User: The target is a SEC-C domain-containing protein from a Tissierellia bacterium, possibly just one domain of it: MKIIETWRKKAENGSPEERNYFYAYYLEEEKKAYEKLLAQYPEGFEGTVAELAQHFDLDEDVLGGFLEGINDSLKEKLSVEELELNSHIKLDIDLHSLYYNMLGAKAKWLYELPEWDALLSKEEKMSIRSSFRQDTTLRSKKIGRNDPCPCGSGKKYKYCCME

The starting design is an antibody Fv: VH: QVQLQESGPGLVKPSETLSLTCSVSGASDPYPKWIWIRQPAGKGLEWIGRFSRVSGATYNPSLRSRVTMSVDTSKNQFSLKLTSVTAADTAVYYCARTDLTLAALNFLQYWGQGTLVTVSS VL: DIQMTQSPATLSASVGDRVSITCRASQSLLMRFAWYQQKPGKAPKLLIYKLSNLASGVPSRFSGSGSGSEFTLTISSLQPDDFAIYYCQQSQGSSSTFGQGTKVEIK

Computed backbone of the complex, before any changes:
């Protein structure tokens, strides 16, 4: 079973209340995974998807969301659509891209993690934020709800950066 | 069938080190998490910590300064050491293990029978 | 550290009764919640994981429900095999914690 299909089954099905509860769960799991990832930087991760799940304490139903979300921040991108638990992957983080993409996702709970303080100076954070604002201004032309998200996640705009 | 068995001394003197080993038999998944739990007589369950080959150890904060866990994968053995014991450490000690599908959630599918450790002066 | 408080401490019931056990967490939990059953002289056994999923071999008379900080284990028709101590567990925090236990005994 592809891990992206397991994620979609949970994220897209059920009542609105069930999906909101699952998404709240995902955000907490995602936050914990990023806390660990930032704390061990520059060490990323290399191994199977199943080993990644064990390392970051991520259940199978959220792996697709996590890997899809981080993919545009990796030095070498994954083919997330093709991943299964036994697939071998490498998370080699581009640190500035990760911070930039967290800004694009409006993920305040992620870009405000205290673990960032050991990795980026205040000046570096402000520089990345200034670049993001400048890029967003240049890209303020109309983006359709079904267009690829400008943050590069591979998700449709309506699922990633809308609002 | 996966089976776990605790072994070690049943009596430990105060201030010494409690050492336990958990042996595993049966089919095993490649990425288990190993957990120690204890239960004083007539009381509830206390999580001591967990170990994973992939993610290392995480310990109960109240015990962290005194506890060490390790795994010998060649022998399928999971070990606990608890230093500077007192009478408050008297309990039944259980080893436990996740299965593959529950490992990321840290829920405990497999348990040993438990071994009583008494700390007596 | 997330504290787990169970109620009642002891529950007396008859075979055939519907019984419920409540577990309250000191912080909101999401899906990292489980129930265990422990019979005298035995190790605990996983009953329910991820709020409401029955573990392998657990009878359908057991069910779990709840959200936020309050969770319930229900036994729809109590059987002789169900007289035991029940524990809730959270695995959401950096360390895991169990509730104090609820003893279900014969009335």

How does it sit?

Reply: VL CDR1 lies against a helical stretch of the target, from Y21 to K32. The target's acidic loop, D57 to D59, and nearby D61 meet VH CDR3, VH K33, VL R32 and VL K50. VH Y31 and V54 rest on the target's helical E51, Q54 and H55. Numbering is sequential along each chain.

Nothing here is measured in a lab: the structures are predicted, and each outcome reflects how the prediction rates the interface.

User: What does VL L30F do?

Reply: L30 packs against the target's Y21, A24, Y25 and E28, with a backbone hydrogen bond to Y21. The mutant scores above the start and becomes the current lead. F30 keeps the same partners, so its larger, flat ring probably fits this tyrosine-rich surface more fully.

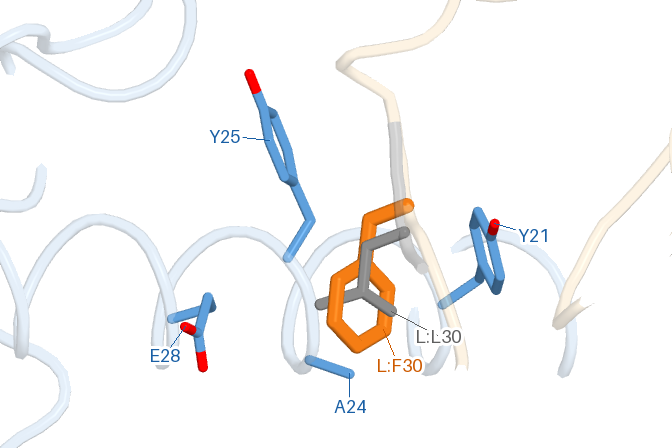
VL L30F with target Y21, A24, Y25 and E28; the old side chain is gray, the new one orange and the target blue. Throughout, dashed lines are the polar contacts of just the one model drawn; some don't hold up in repeat predictions, and the text doesn't count them.

User: What about VH Y31K with VH L100M?

Reply: Y31 rests on the target's E51, while L100 has no steady contact. The pair scores level with the current lead, which stays. K31 gains a salt bridge to E51 and a backbone hydrogen bond to Q54, and M100 remains unengaged. An exposed charge pair may be worth no more than the ring it replaces.

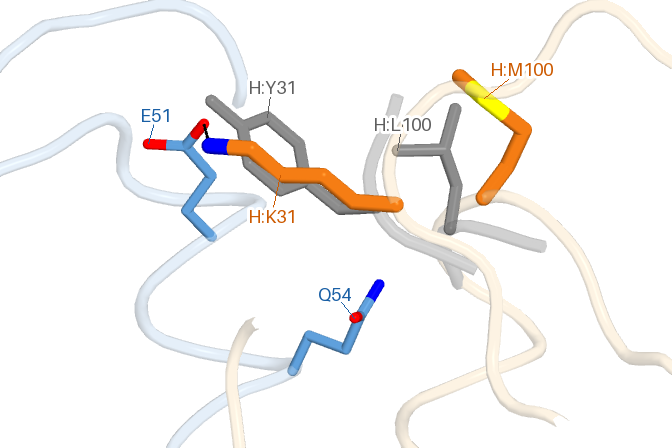
VH Y31K and L100M with target E51 and Q54.

User: And VH K33F with VH L100V?

Reply: K33 forms a salt bridge with the target's D57, and L100 has no regular partner. The score hardly moves, so neither mutation is kept. F33 packs on Q54, V100 grazes A50, and VH A104 picks up L58. The bridge seems dispensable, or the new packing offsets its loss.

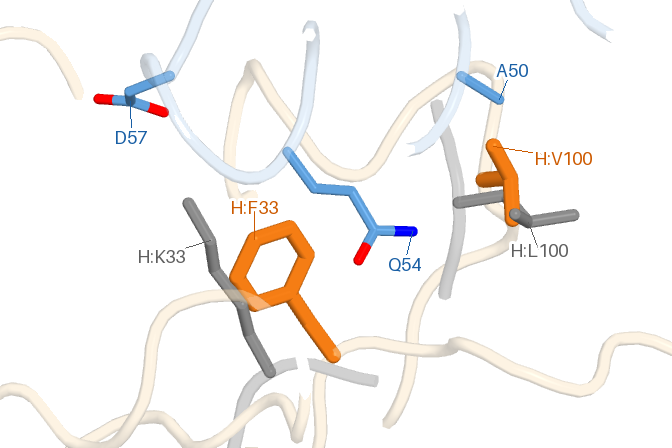
VH K33F and L100V with target A50, Q54 and D57.

User: How does VH A103L fare?

Reply: A103, in CDR3, only brushes the target's Q54. This mutant is a poorer predicted binder than the current lead. L103 finds no steady partner, and the contacts do not explain the drop.

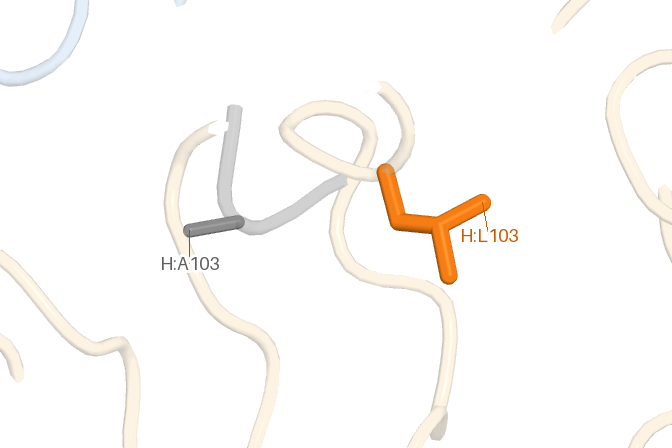
VH A103L, with the old binder laid onto the new pose and no target residue close enough to draw.

User: What happens with VH V54I?

Reply: V54, in CDR2, packs on the target's H55 and hydrogen-bonds to it through the backbone. Isoleucine scores about the same, leaving the current lead in place. It preserves both interactions and also reaches Q54, suggesting that a similar branched side chain does the same job.

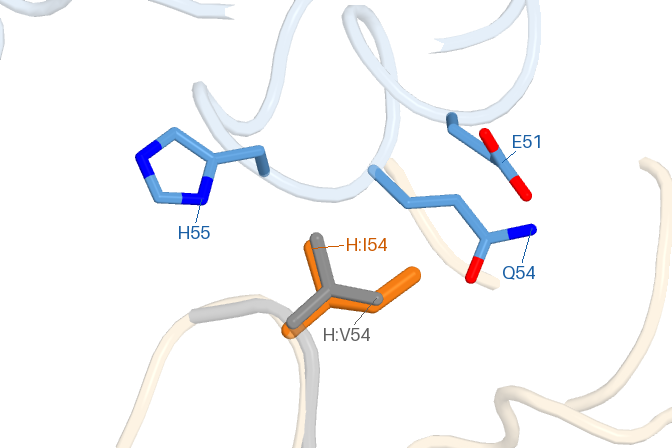
VH V54I with target E51, Q54 and H55.

User: What of VH Y31F plus VH S55R?

Reply: Y31 lies on the target's E51, and S55 on its H55. Together the mutations score far below the current lead. F31 moves to Q54, R55 only skims K36, F56 and D57, and VH L102 gains E60 and L85. Arginine's bulk may unsettle the fit, but the lost tyrosine hydroxyl could also matter.

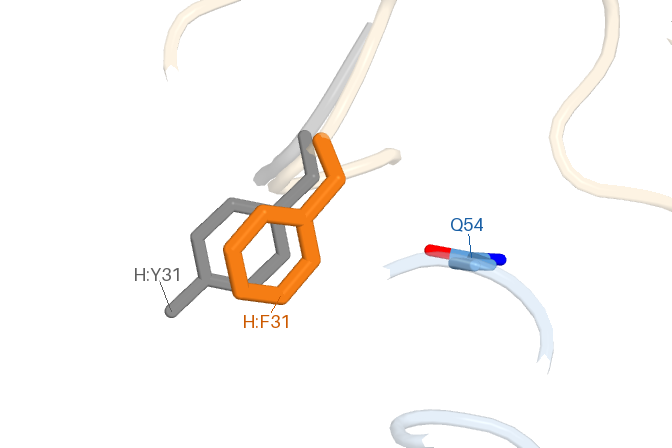
VH Y31F with target Q54, the old binder laid onto the new pose.

User: And VL R32H?

Reply: R32 makes a salt bridge with the target's E29 and a hydrogen bond to the D57 backbone, despite the like charge of K32 nearby. Histidine gives a much poorer predicted binder. It still packs on and hydrogen-bonds to E29, but the salt bridge and D57 link go, as does VL Q92's bond to K32. Shorter and mostly neutral, it probably cannot tie the helix and loop together.

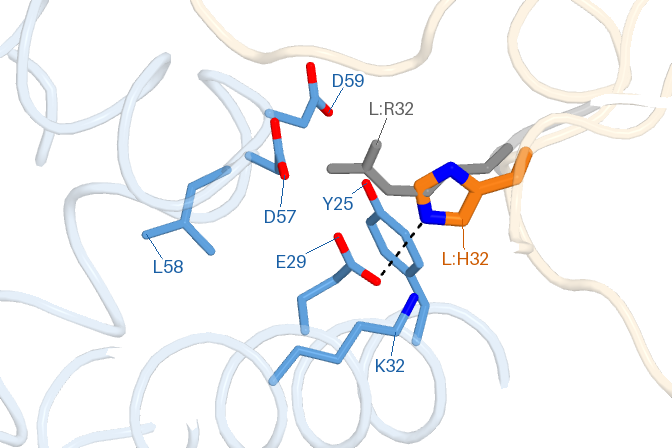
VL R32H with target Y25, E29, K32, D57, L58 and D59.

User: What does VH V54G do?

Reply: Valine offers the target's H55 both side-chain packing and a backbone hydrogen bond. With glycine, the design scores below the current lead. The bond survives but the packing disappears, so the side chain appears to contribute, though added loop flexibility may also cost something.

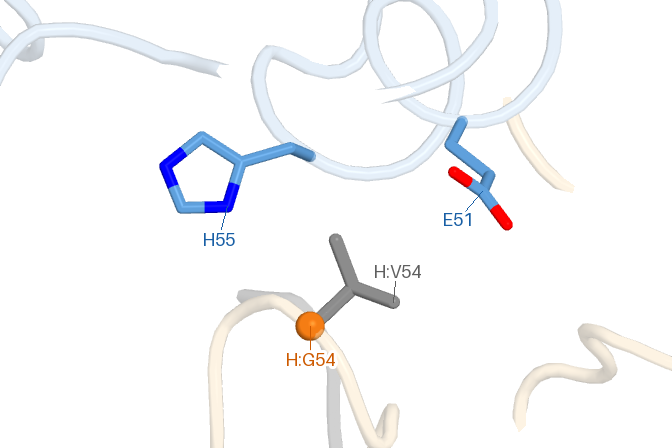
VH V54G with target E51 and H55.

User: How about VH N106Q with VL K50N?

Reply: N106 lightly touches the target's D57, while K50 forms salt bridges with D59 and D61. This mutant falls far below the current lead, and the prediction cannot place it reliably. Losing the positive charge between two aspartates is a plausible cause, although N106Q may share the blame.

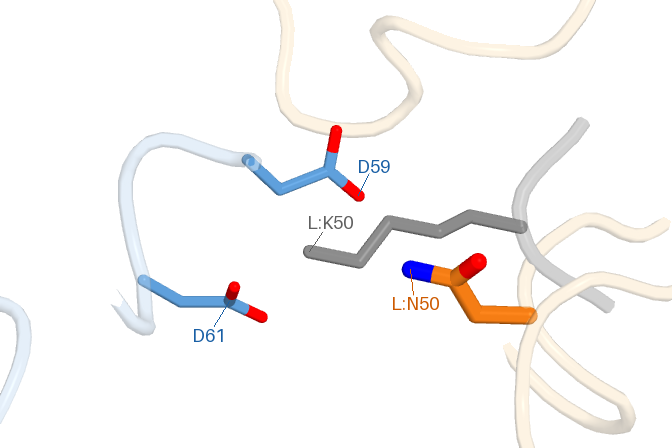
VL K50N with target D59 and D61.

User: And VH V54H with VH L100G?

Reply: V54 sits on the target's H55, and L100 holds nothing steadily. The result is a far poorer predicted binder. The pose shifts: H54 now meets K10, Y25 and D59, G100 grazes K32, and VL F30 and M31 lose contacts with Y21. Either histidine's shape or a looser CDR3 could be responsible.

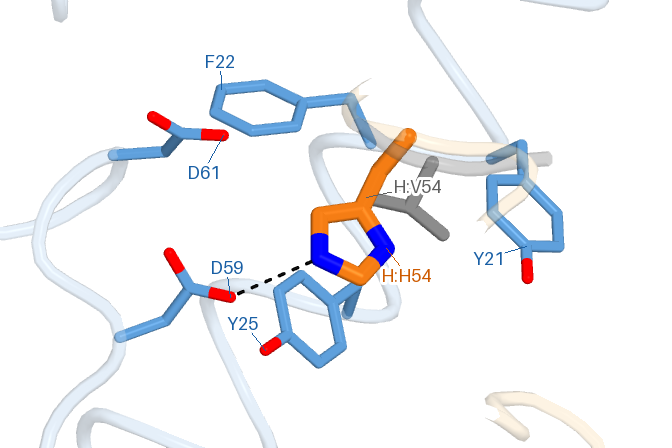
VH V54H with target Y21, F22, Y25, D59 and D61, the old binder laid onto the new pose.

User: What about VL R32Y?

Reply: R32 links the target's E29 to the backbone of D57. Tyrosine scores far below the current lead, with no dependable pose to inspect. Taken with histidine, this suggests that a ring cannot supply arginine's combination of charge, flexible reach and hydrogen-bond donors.

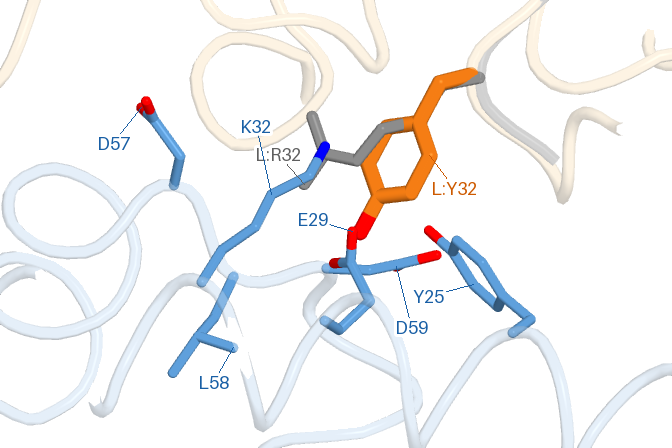
VL R32Y with target Y25, E29, K32, D57, L58 and D59, the mutant laid onto the earlier design's pose.

User: How do VH Y31Q and VH R50D fare together?

Reply: Y31 contacts the target's E51, and in the current lead R50 forms a salt bridge with D57. The mutant scores much lower, and its placement is uncertain. Turning a positive residue negative beside D57 would be expected to cause repulsion, but Y31Q's effect is not separated out.

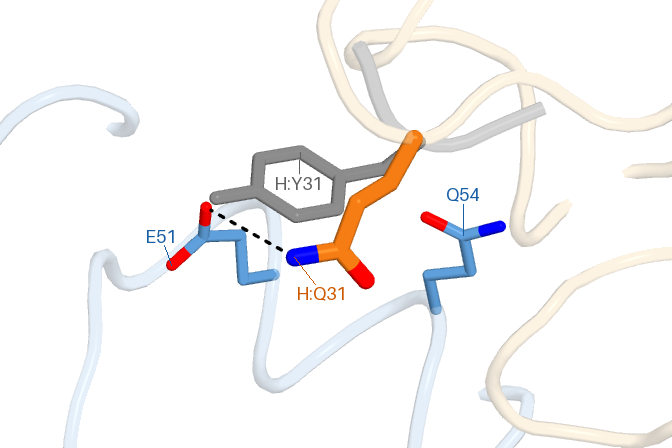
VH Y31Q with target E51 and Q54.

User: What of VH A103P with VL K50L?

Reply: A103 just reaches the target's Q54, and K50 pairs with D59 and D61. The combination is a much poorer predicted binder, with no trustworthy pose. Both mutants that remove K50 lose heavily, which points to its charge, though each has a second mutation and proline could distort CDR3.

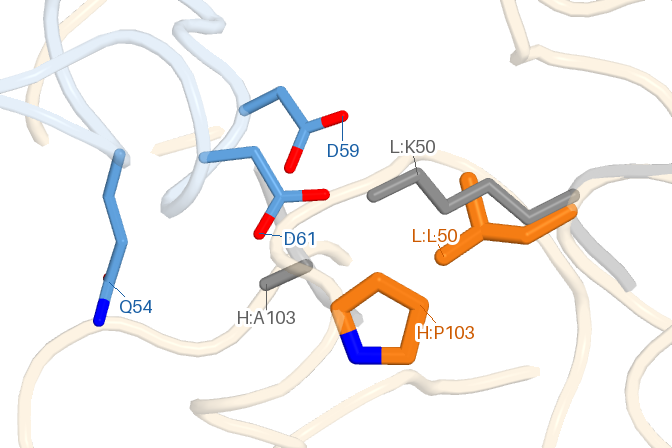
VL K50L and VH A103P with target Q54, D59 and D61, the mutant laid onto the earlier design's pose.

User: And VH V54N with VH L100W?

Reply: V54 leans on the target's H55, while L100 lacks a steady partner. This pair scores below the current lead. N54 packs on H55 and hydrogen-bonds to it and K36, W100 reaches A50 and Q54, and VH A104 gains L58. These extra contacts do not explain the decline; burying a polar amide or accommodating tryptophan may carry a cost.

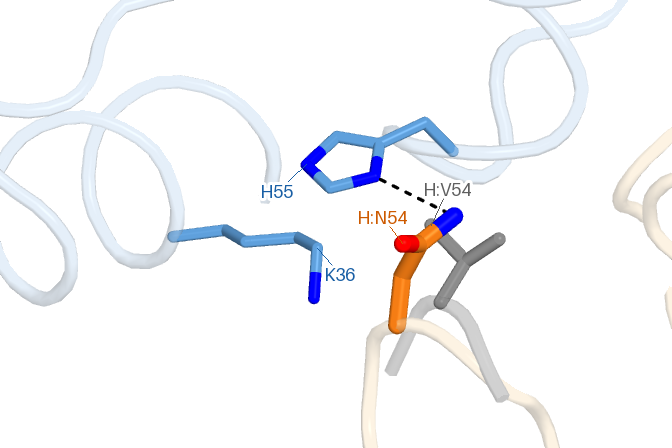
VH V54N with target K36 and H55, the old binder laid onto the new pose.

User: What happens with VL M31Y and VL Q92R?

Reply: M31 packs on the target's Y21 and Y25, and Q92, in CDR3, has a backbone hydrogen bond to K32. The mutant is a better predicted binder and becomes the current lead. Y31 adds F22 to its aromatic partners, while R92 keeps the backbone bond and forms a salt bridge with E28. Either gain or both may outweigh R92's proximity to positive K32 and the loss of VL S67's contact with Y21.

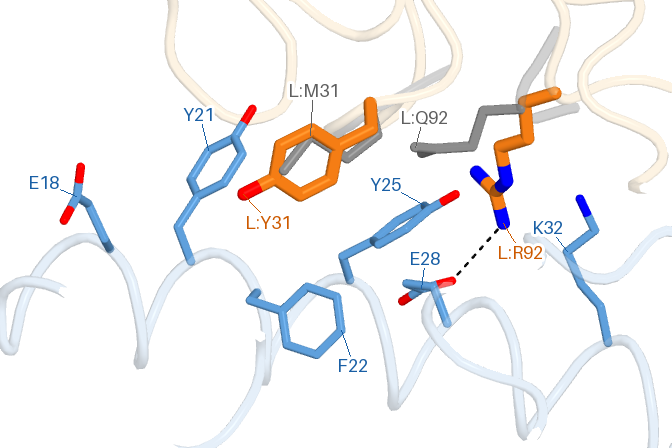
VL M31Y and Q92R with target E18, Y21, F22, Y25, E28 and K32.

User: And VH L100V with VH A103N?

Reply: Neither old residue steadily touches the target in the current lead. The score is essentially unchanged, so the pair is not adopted. N103 hydrogen-bonds to D59 and D61 and packs on E60, which V100 grazes. The new bonds may merely replace bonds to water.

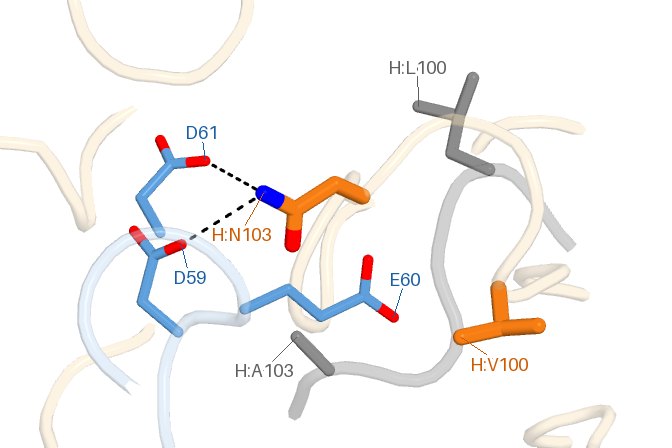
VH A103N and L100V with target D59, E60 and D61, the old binder laid onto the new pose.

User: Which design is best overall?

Reply: The one carrying VL L30F, M31Y and Q92R, which scores far above the start and has a confidently predicted interface: VH: QVQLQESGPGLVKPSETLSLTCSVSGASDPYPKWIWIRQPAGKGLEWIGRFSRVSGATYNPSLRSRVTMSVDTSKNQFSLKLTSVTAADTAVYYCARTDLTLAALNFLQYWGQGTLVTVSS VL: DIQMTQSPATLSASVGDRVSITCRASQSLFYRFAWYQQKPGKAPKLLIYKLSNLASGVPSRFSGSGSGSEFTLTISSLQPDDFAIYYCQQSRGSSSTFGQGTKVEIK

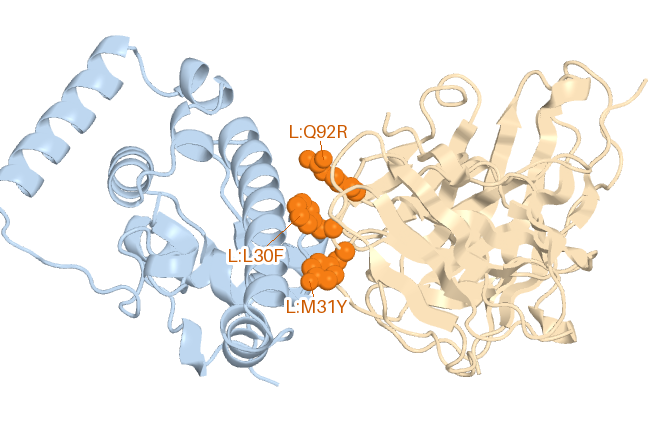
The final complex, with the target pale blue, the binder pale orange and side chains that differ from the start as orange spheres.

User: What does this target want from a binder?

Reply: The predictions favor aromatic packing on the target's Y21, F22 and Y25, supplied by VL F30 and Y31, with positive side chains facing its acidic residues. VL R32 pairs with E29 and D57 in the final model and has the clearest individual support. VL K50 serves D59 and D61, and VL R92 serves E28, though R92 and VL Y31 are only assessed together.

At the target's E51, Q54 and H55, the predictions favor valine or isoleucine at VH 54, with VH Y31 alongside. VH K33 and L100 appear more tolerant of change.

They argue against histidine or tyrosine at VL 32, glycine at VH 54 and leucine at VH 103. Less directly, they warn against neutralizing VL K50 or placing a negative charge near the target's D57. Extra contacts alone do not reliably improve predicted binding.